Mutating a nanobody against an FCB group metal-binding protein

The target is a metal-binding protein from the FCB group, or possibly one domain of it: MTDGQRGRHRSSDKEGKRTIARLMSIPGVTAVVIGRSYGGKSLGRNRAVGDFKLQAKVRGGLKGVLQTSKGIQEIFIQVGEGAEEVARAIRDKF

The starting nanobody, numbered sequentially rather than by an antibody scheme, is: EVQLLESGGGEVQPGGSLRLSCAASGFTFSSAYMSWYRQAPGKQREWVSTILNDGNTFYAESVKGRFTISRDNAKNTLYLQMSSLRAEDTAVYYCAKARRDGGVIYLDEDQYWGQGTLVTVKP

The two are predicted to dock like this:
């Protein structure tokens, strides 16, 4: 447990964890996939840690980015069915 | 216990091809998100490709069109077919299983790793 694996958790932001949980709660979402992070970047001037921006439809789901304390994080949202409805729900809530 | 055993590495001429394999055990392979990473001498480990449990695939830009990730769930085996190999592809290649915490999948952190297999593309 001391080999450094625990010290590399990027999702320690409480706001980010809450956003991930909210995404997982949307009907039709089957998984939330935490992808690459990019340090020093921001979603915009009025964006706070935990803010989420939907970017695109992709095969099997949706792609977006999460504002973290250190930059932005790619998020892939797997959708079983109703990807348009899931996208609409994200835009309404986030 | 998660075990990942890579094989198929070796020396190859530029423009050549290799197929890497990763034998997996200790977890439900068909449910796992699996990746390949590589580490060239003196460089940080970099992501190469990911295959999701539903078969969807993603590739780093540097390998797109040249590498193909695949899986055989019946054999608990992950593959990386590499073609059009270049000197910059020389690296130790690692098989990785993403950590899963409920419905959340971590691709770049908290992963289980294999021992690696060396690919050398001759100058």
């Amino acid at each position: 447990m001391t080999d450094g694996q625990r010290g590399r958790h990027r999702s320690s932001d409480k706001e980010g964890k809450r956003t991930i949980a909210r995404l997982m709660s949307i009907p039709g979402v089957t998984a939330v996939v935490i992808g690459r992070s990019y340090g020093g970047k921001s979603l915009g001037r009025n964006r706070a840690v935990g803010d989420f921006k939907l970017q695109a439809k992709v095969r099997g789901g949706l792609k977006g980015v999460l504002q973290t304390s250190k930059g932005i994080q790619e998020i892939f949202i797997q959708v079983g069915e109703g990807a348009e409805e899931v996208a609409r729900a994200i835009r309404d809530k986030f | 216990e998660v075990q990942l055993l890579e094989s198929g590495g070796g020396e190859v001429q530029p423009g050549g091809s290799l197929r890497l394999s990763c034998a997996a055990s200790g977890f439900t392979f068909s449910s796992a998100y699996m990746s390949w990473y590589r580490q060239a001498p003196g460089k940080q480990r970099e992501w190469v490709s990911t295959i999701l449990n539903d078969g969807n695939t993603f590739y780093a830009e540097s390998v797109k069109g040249r590498f193909t990730i695949s899986r055989d769930n019946a054999k608990n085996t992950l593959y990386l077919q590499m073609s059009s190999l270049r000197a910059e592809d020389t690296a130790v290649y690692y098989c990785a299983k993403a950590r899963r915490d409920g419905g959340v999948i971590y691709l770049d952190e908290d992963q289980y790793w294999g021992q690696g297999t060396l690919v050398t593309v001759k100058p």

Every structure and every effect on binding described here is computed, not measured.

The first design mutates the binder's aspartate 110 to threonine and is modelled as a weaker binder than the starting nanobody, which remains the template for further mutations. Asp110, in CDR3, has no steady contact with the target, and the mutant cannot be placed with confidence, so the contacts do not explain the loss.

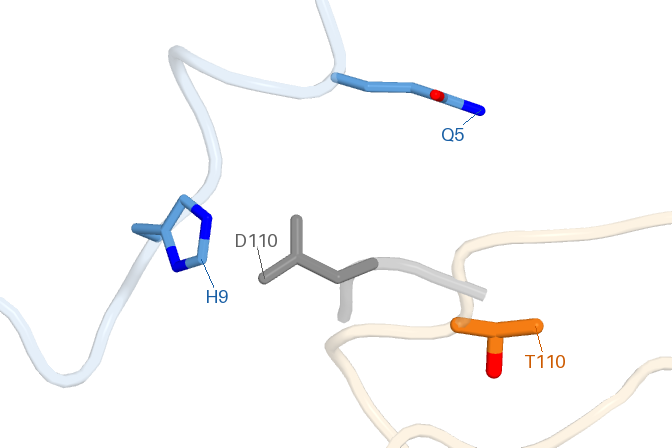
Aspartate 110 to threonine, overlaid on the template's pose, with the old side chain gray, the new one orange and target Gln5 and His9 blue. Only one of the repeated predictions is pictured each time, with dashes for its possible hydrogen bonds; the text counts only contacts that most of the models share.

Were the binder to change arginine 99 to glutamine and glycine 103 to leucine, both in CDR3, the predicted result would be a loss of binding. Arg99 has no lasting partner, but Gly103 hydrogen bonds backbone to backbone with target Val32. The mutant has no reliable pose. Leucine may disturb that pairing, though neither mutation is tested alone.

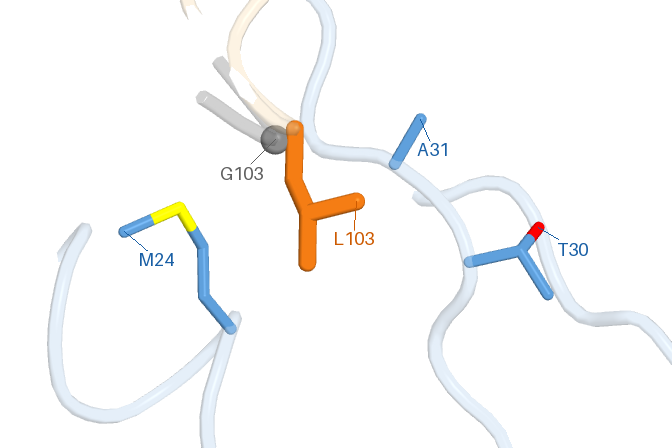
Glycine 103 to leucine, with target Met24, Thr30 and Ala31.

For asparagine 56 to serine with aspartate 110 to tyrosine, predicted affinity goes down. In the template, Asn56 of CDR2 only grazes target Gly60 and Asp110 holds nothing steadily. Such sparse contacts give no clear reason why this design fails to settle on the target.

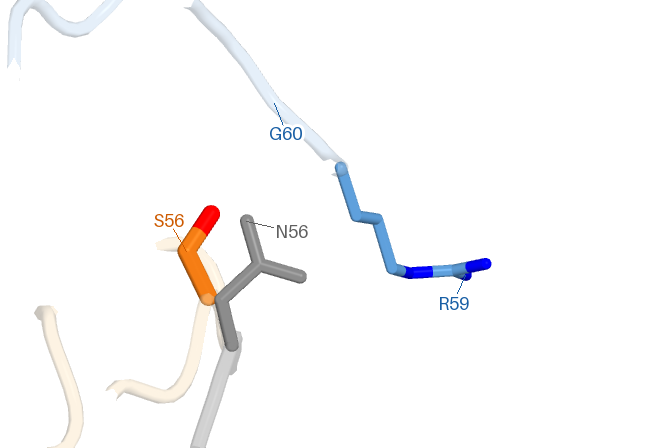
Asparagine 56 to serine, with target Arg59 and Gly60.

After mutating glycine 103 to valine and aspartate 110 to tyrosine, computed binding is worse than the template's. The pose becomes uncertain, and with it the backbone bond from Gly103 to target Val32. A branched side chain may fit poorly there, but replacing Asp110 could also be responsible.

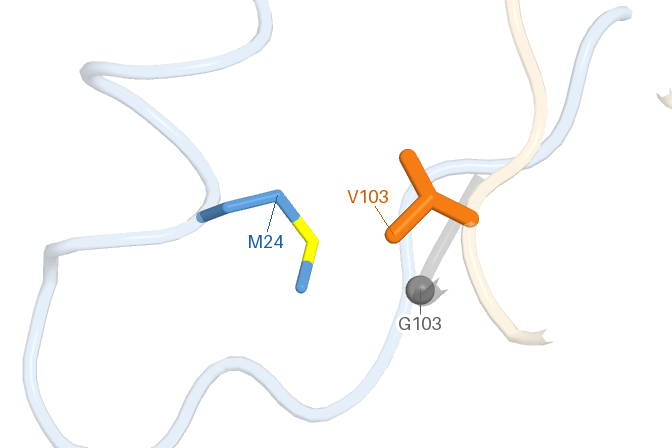
Glycine 103 to valine, with target Met24.

The design carrying valine 104 to methionine and glutamate 109 to threonine, modelled with the target, appears to bind more weakly. In the template's CDR3, Val104 rests against target Ile20 and Ile34, while Glu109 lies along target His9 and Arg10. The mutant has no dependable pose. Either a longer chain on the hydrophobic patch or the loss of an acid beside arginine could be the cause.

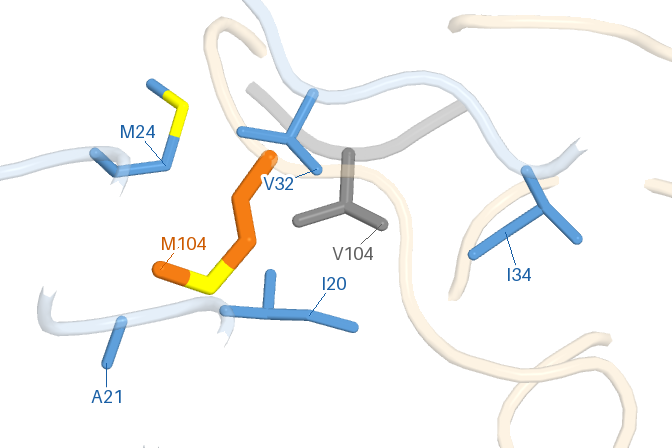
Valine 104 to methionine, with target Ile20, Ala21, Met24, Val32 and Ile34.

Changing aspartate 54 to asparagine is predicted to improve binding, and this design becomes the template. Asp54 in CDR2 hydrogen bonds to target Gln78, whereas Asn54 packs against it. The two side chains are nearly the same size, which suggests that this spot prefers a neutral amide to a negative charge.

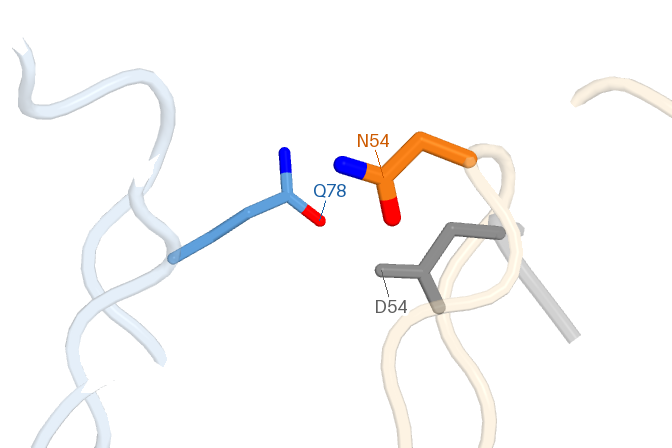
Aspartate 54 to asparagine, with target Gln78.

With tyrosine 33 to methionine, predicted affinity falls sharply. Tyr33 in CDR1 only brushes target Ala31 and Gln78, yet without it no trustworthy pose emerges. Those light contacts do not account for so large a loss, although a rigid ring may support the binding surface in a way that flexible methionine cannot.

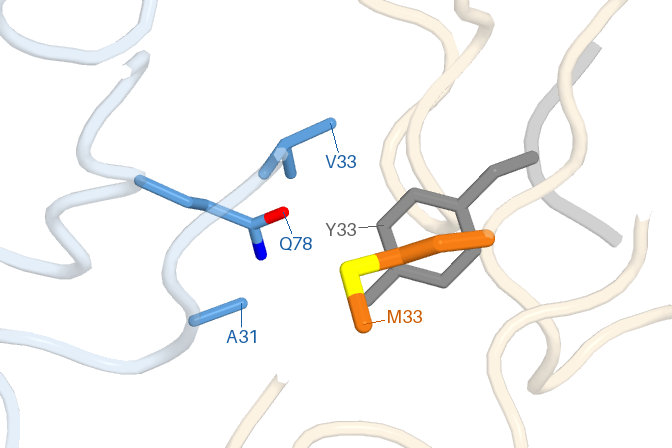
Tyrosine 33 to methionine, with target Ala31, Val33 and Gln78.

After mutating glycine 103 to glutamate, modelled binding is far worse than the template's. Gly103 pairs with the backbone of target Val32, while the glutamate design cannot be placed reliably. This mutation isolates the position, and it agrees with the leucine and valine designs: the pairing probably needs glycine's small size or backbone freedom.

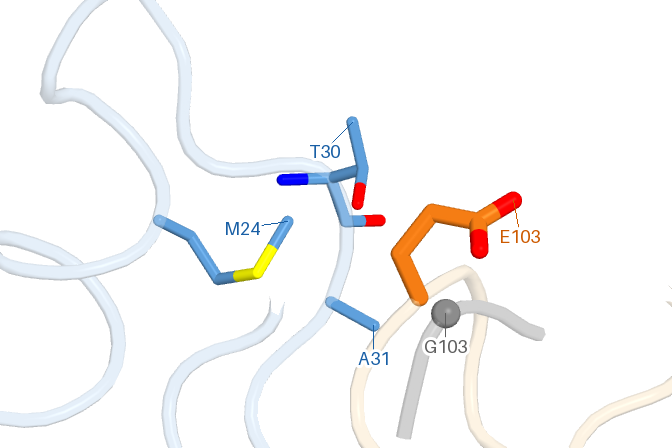
Glycine 103 to glutamate, with target Met24, Thr30 and Ala31.

The design combining phenylalanine 58 to methionine and isoleucine 105 to valine is modelled as a stronger binder and becomes the template. In CDR2, Phe58 touches target Val58 and Phe76, and Met58 keeps only Phe76. In CDR3, Val105 retains isoleucine's backbone bonds to target Val32 and Ile34 and its packing against Val33. The pose shifts, bringing binder Glu109 against target Arg8 and easing binder Asn54 off target Gln78. Slimmer hydrophobic side chains may let the nanobody seat better, but neither mutation can be credited alone.

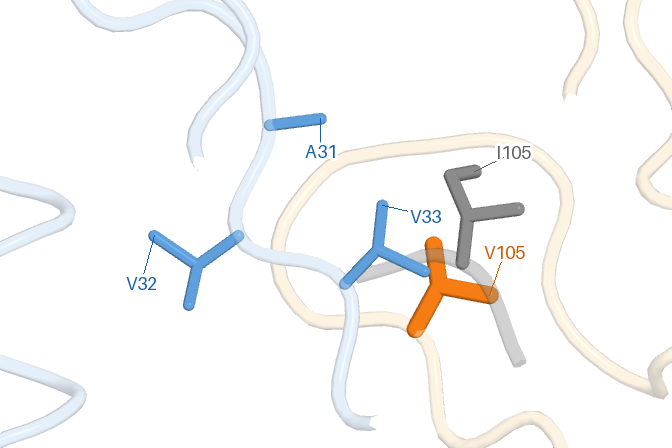
Isoleucine 105 to valine, with target Ala31, Val32 and Val33.

Were this template to take on tyrosine 33 to phenylalanine and aspartate 110 to phenylalanine, the expected result would be weaker binding. By now Tyr33 packs against target Val33 and Gln78 and hydrogen bonds to the latter, and Asp110 forms a salt bridge with target Arg8. In the mutant's shifted pose, Phe33 hardly reaches Val33 and Phe110 skims target Gln5, Arg6 and Gly7. Binder Asn54 regains Gln78, but Glu109 leaves Arg8. The lost polar bonds are a plausible cost.

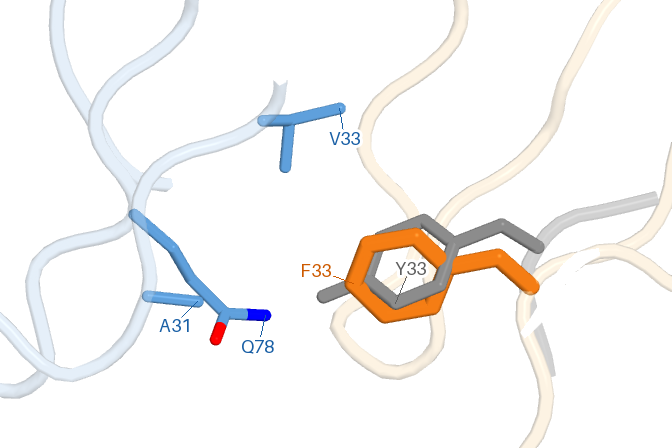
Tyrosine 33 to phenylalanine, with target Ala31, Val33 and Gln78.

For tyrosine 106 to aspartate, predicted affinity is about level, and the template is kept. Either residue at this CDR3 position lies against target Ile34, so the ring seems dispensable. As the pose moves, binder Leu52 meets target Val33 and Gly103 gains a backbone bond to target Thr30, perhaps offsetting Glu109's departure from target Arg8.

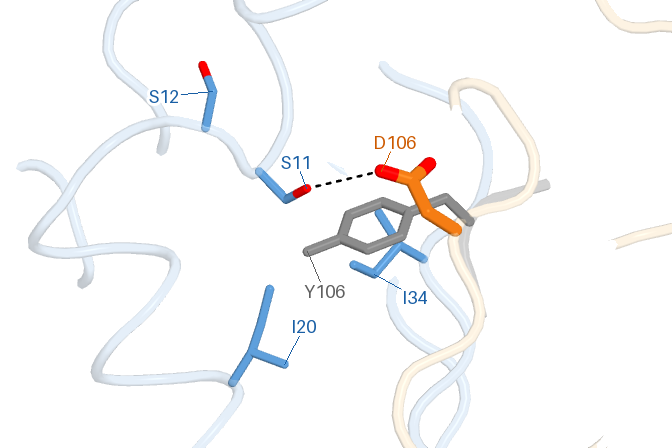
Tyrosine 106 to aspartate, with target Ser11, Ser12, Ile20 and Ile34.

After mutating valine 105 to serine and aspartate 110 to histidine, computed binding is far worse than the template's. No convincing pose remains. Serine could in principle keep Val105's backbone bonds, but it offers little hydrophobic surface to target Val33, and histidine lacks the negative charge that pairs Asp110 with target Arg8. Either change or both may be to blame.

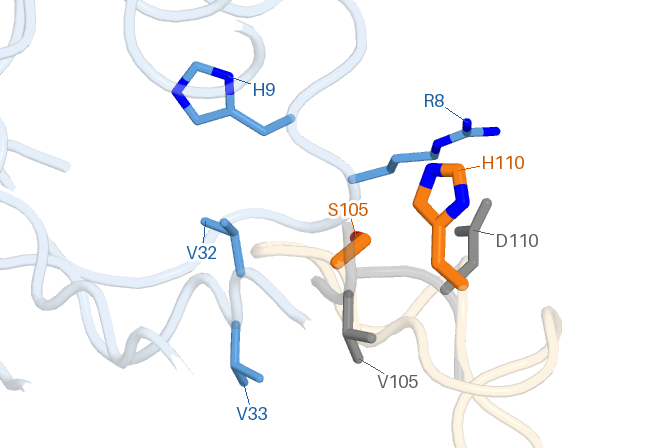
Valine 105 to serine and aspartate 110 to histidine, overlaid on the template's pose, with target Arg8, His9, Val32 and Val33.

The design with asparagine 54 to glutamate and arginine 99 to histidine is modelled as a weaker binder. Asn54 lightly touches target Arg59, Gly60 and Gln78, whereas Glu54 hydrogen bonds through its backbone to Arg59. Neither residue at position 99 engages the target steadily. The pose shifts, so that binder Asn56 meets target Val58, Gly103 bonds to target Thr30 and Glu109 leaves target Arg8. The loss fits the idea that an acid suits position 54 poorly, though His99 may contribute.

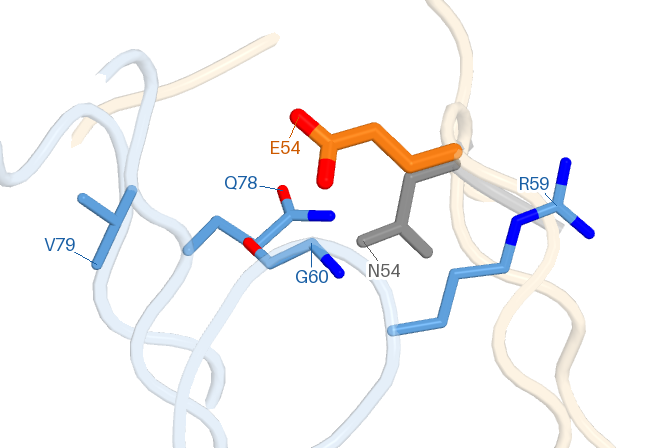
Asparagine 54 to glutamate, with target Arg59, Gly60, Gln78 and Val79.

Changing tyrosine 33 to phenylalanine together with asparagine 56 to serine is predicted to improve binding, and both mutations enter the template. Phe33 gives up the hydrogen bond to target Gln78 but packs against target Ala31 as well as Val33 and Gln78. Ser56 keeps asparagine's bond to the backbone of target Arg59, while its packing moves from Arg59 to target Phe76. Framework Gln44 now hydrogen bonds to target Arg8, which Glu109 leaves, Asn54 settles against Gln78, and Gly103 adds a backbone bond to target Thr30. Each mutation appeared earlier in a losing design that also replaced Asp110, so that replacement may have been the liability.

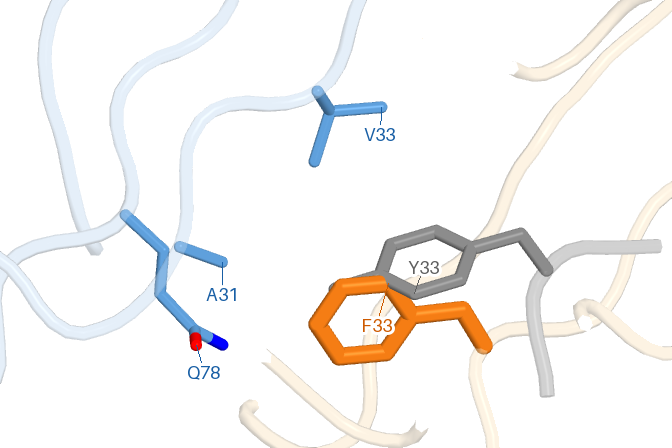
Tyrosine 33 to phenylalanine, with target Ala31, Val33 and Gln78.

With glutamate 109 to tyrosine, predicted affinity is essentially flat, so the template stands. Glu109 packs against target Arg10, bonds to its backbone and forms a salt bridge with it. Tyr109 finds no steady partner, and the bond from binder Gln44 to target Arg8 also disappears. The contacts do not explain why this costs so little.

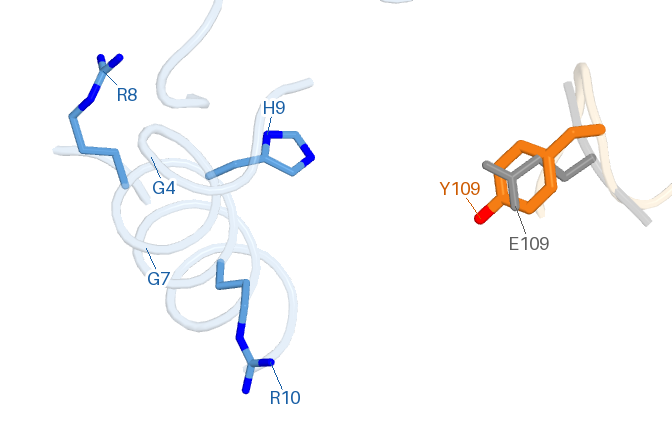
Glutamate 109 to tyrosine, with target Gly4, Gly7, Arg8, His9 and Arg10.

After mutating glycine 103 to valine and tyrosine 106 to isoleucine, modelled binding is far worse than the template's. Gly103 pairs with the backbone of target Thr30 and Val32, and Tyr106 leans on target Arg10 and Ile34, but the mutant cannot be positioned with confidence. Position 106 has already tolerated aspartate, so the loss of glycine is the likelier cause.

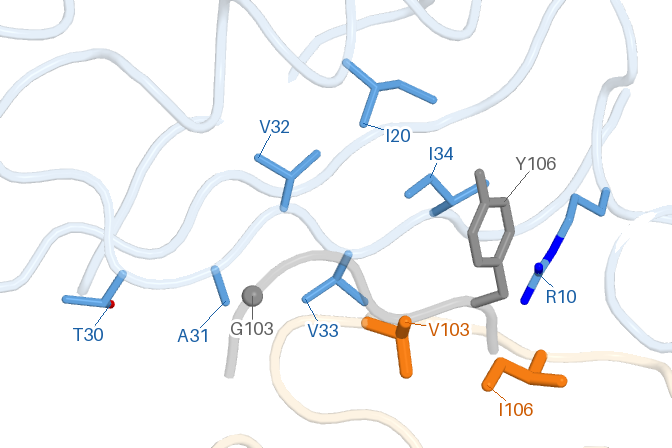
Tyrosine 106 to isoleucine and glycine 103 to valine, overlaid on the template's pose, with target Arg10, Ile20 and Thr30 through Ile34.

The best design carries Phe33, Asn54, Ser56, Met58 and Val105, and is predicted to bind far better than the starting nanobody, with a confidently modelled interface: EVQLLESGGGEVQPGGSLRLSCAASGFTFSSAFMSWYRQAPGKQREWVSTILNNGSTMYAESVKGRFTISRDNAKNTLYLQMSSLRAEDTAVYYCAKARRDGGVVYLDEDQYWGQGTLVTVKP

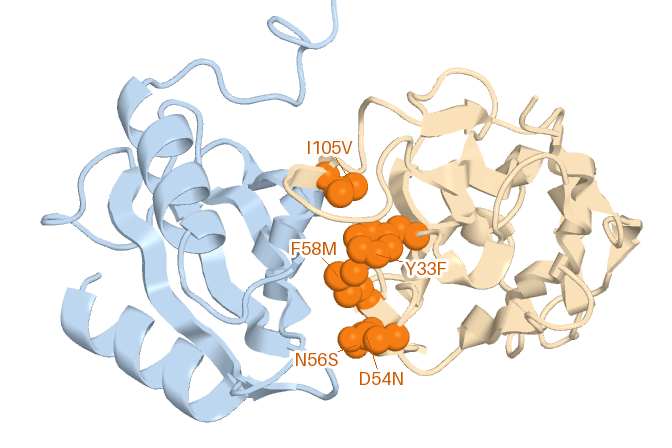
The final complex, with the target pale blue, the binder pale orange and the mutated side chains as orange spheres.

The predictions favor a binder whose CDR3 pairs with the target strand from Thr30 to Ile34, through the backbones of Gly103, Val105 and Leu107. They favor glycine at 103 and hydrophobic side chains after it, with Val104 on target Ile20, and Val105 and Leu107 on target Val33. On the neighboring surface of target Ala31, Val33, Phe76 and Gln78, they favor an aromatic ring at binder position 33, hydrophobic Leu52 and Met58, a neutral amide at 54 and, alongside Phe33, a small polar serine at 56.

Near target Arg8 and Arg10, the predictions favor keeping binder Asp110, which ends in a salt bridge with Arg10, while positions 106 and 109 each tolerate a very different residue. The mutations to avoid are those that add a side chain at 103, remove the ring at 33, place an acid at 54 or remove the acid at 110. Serine at 105 is also suspect, though it is tested only with another mutation.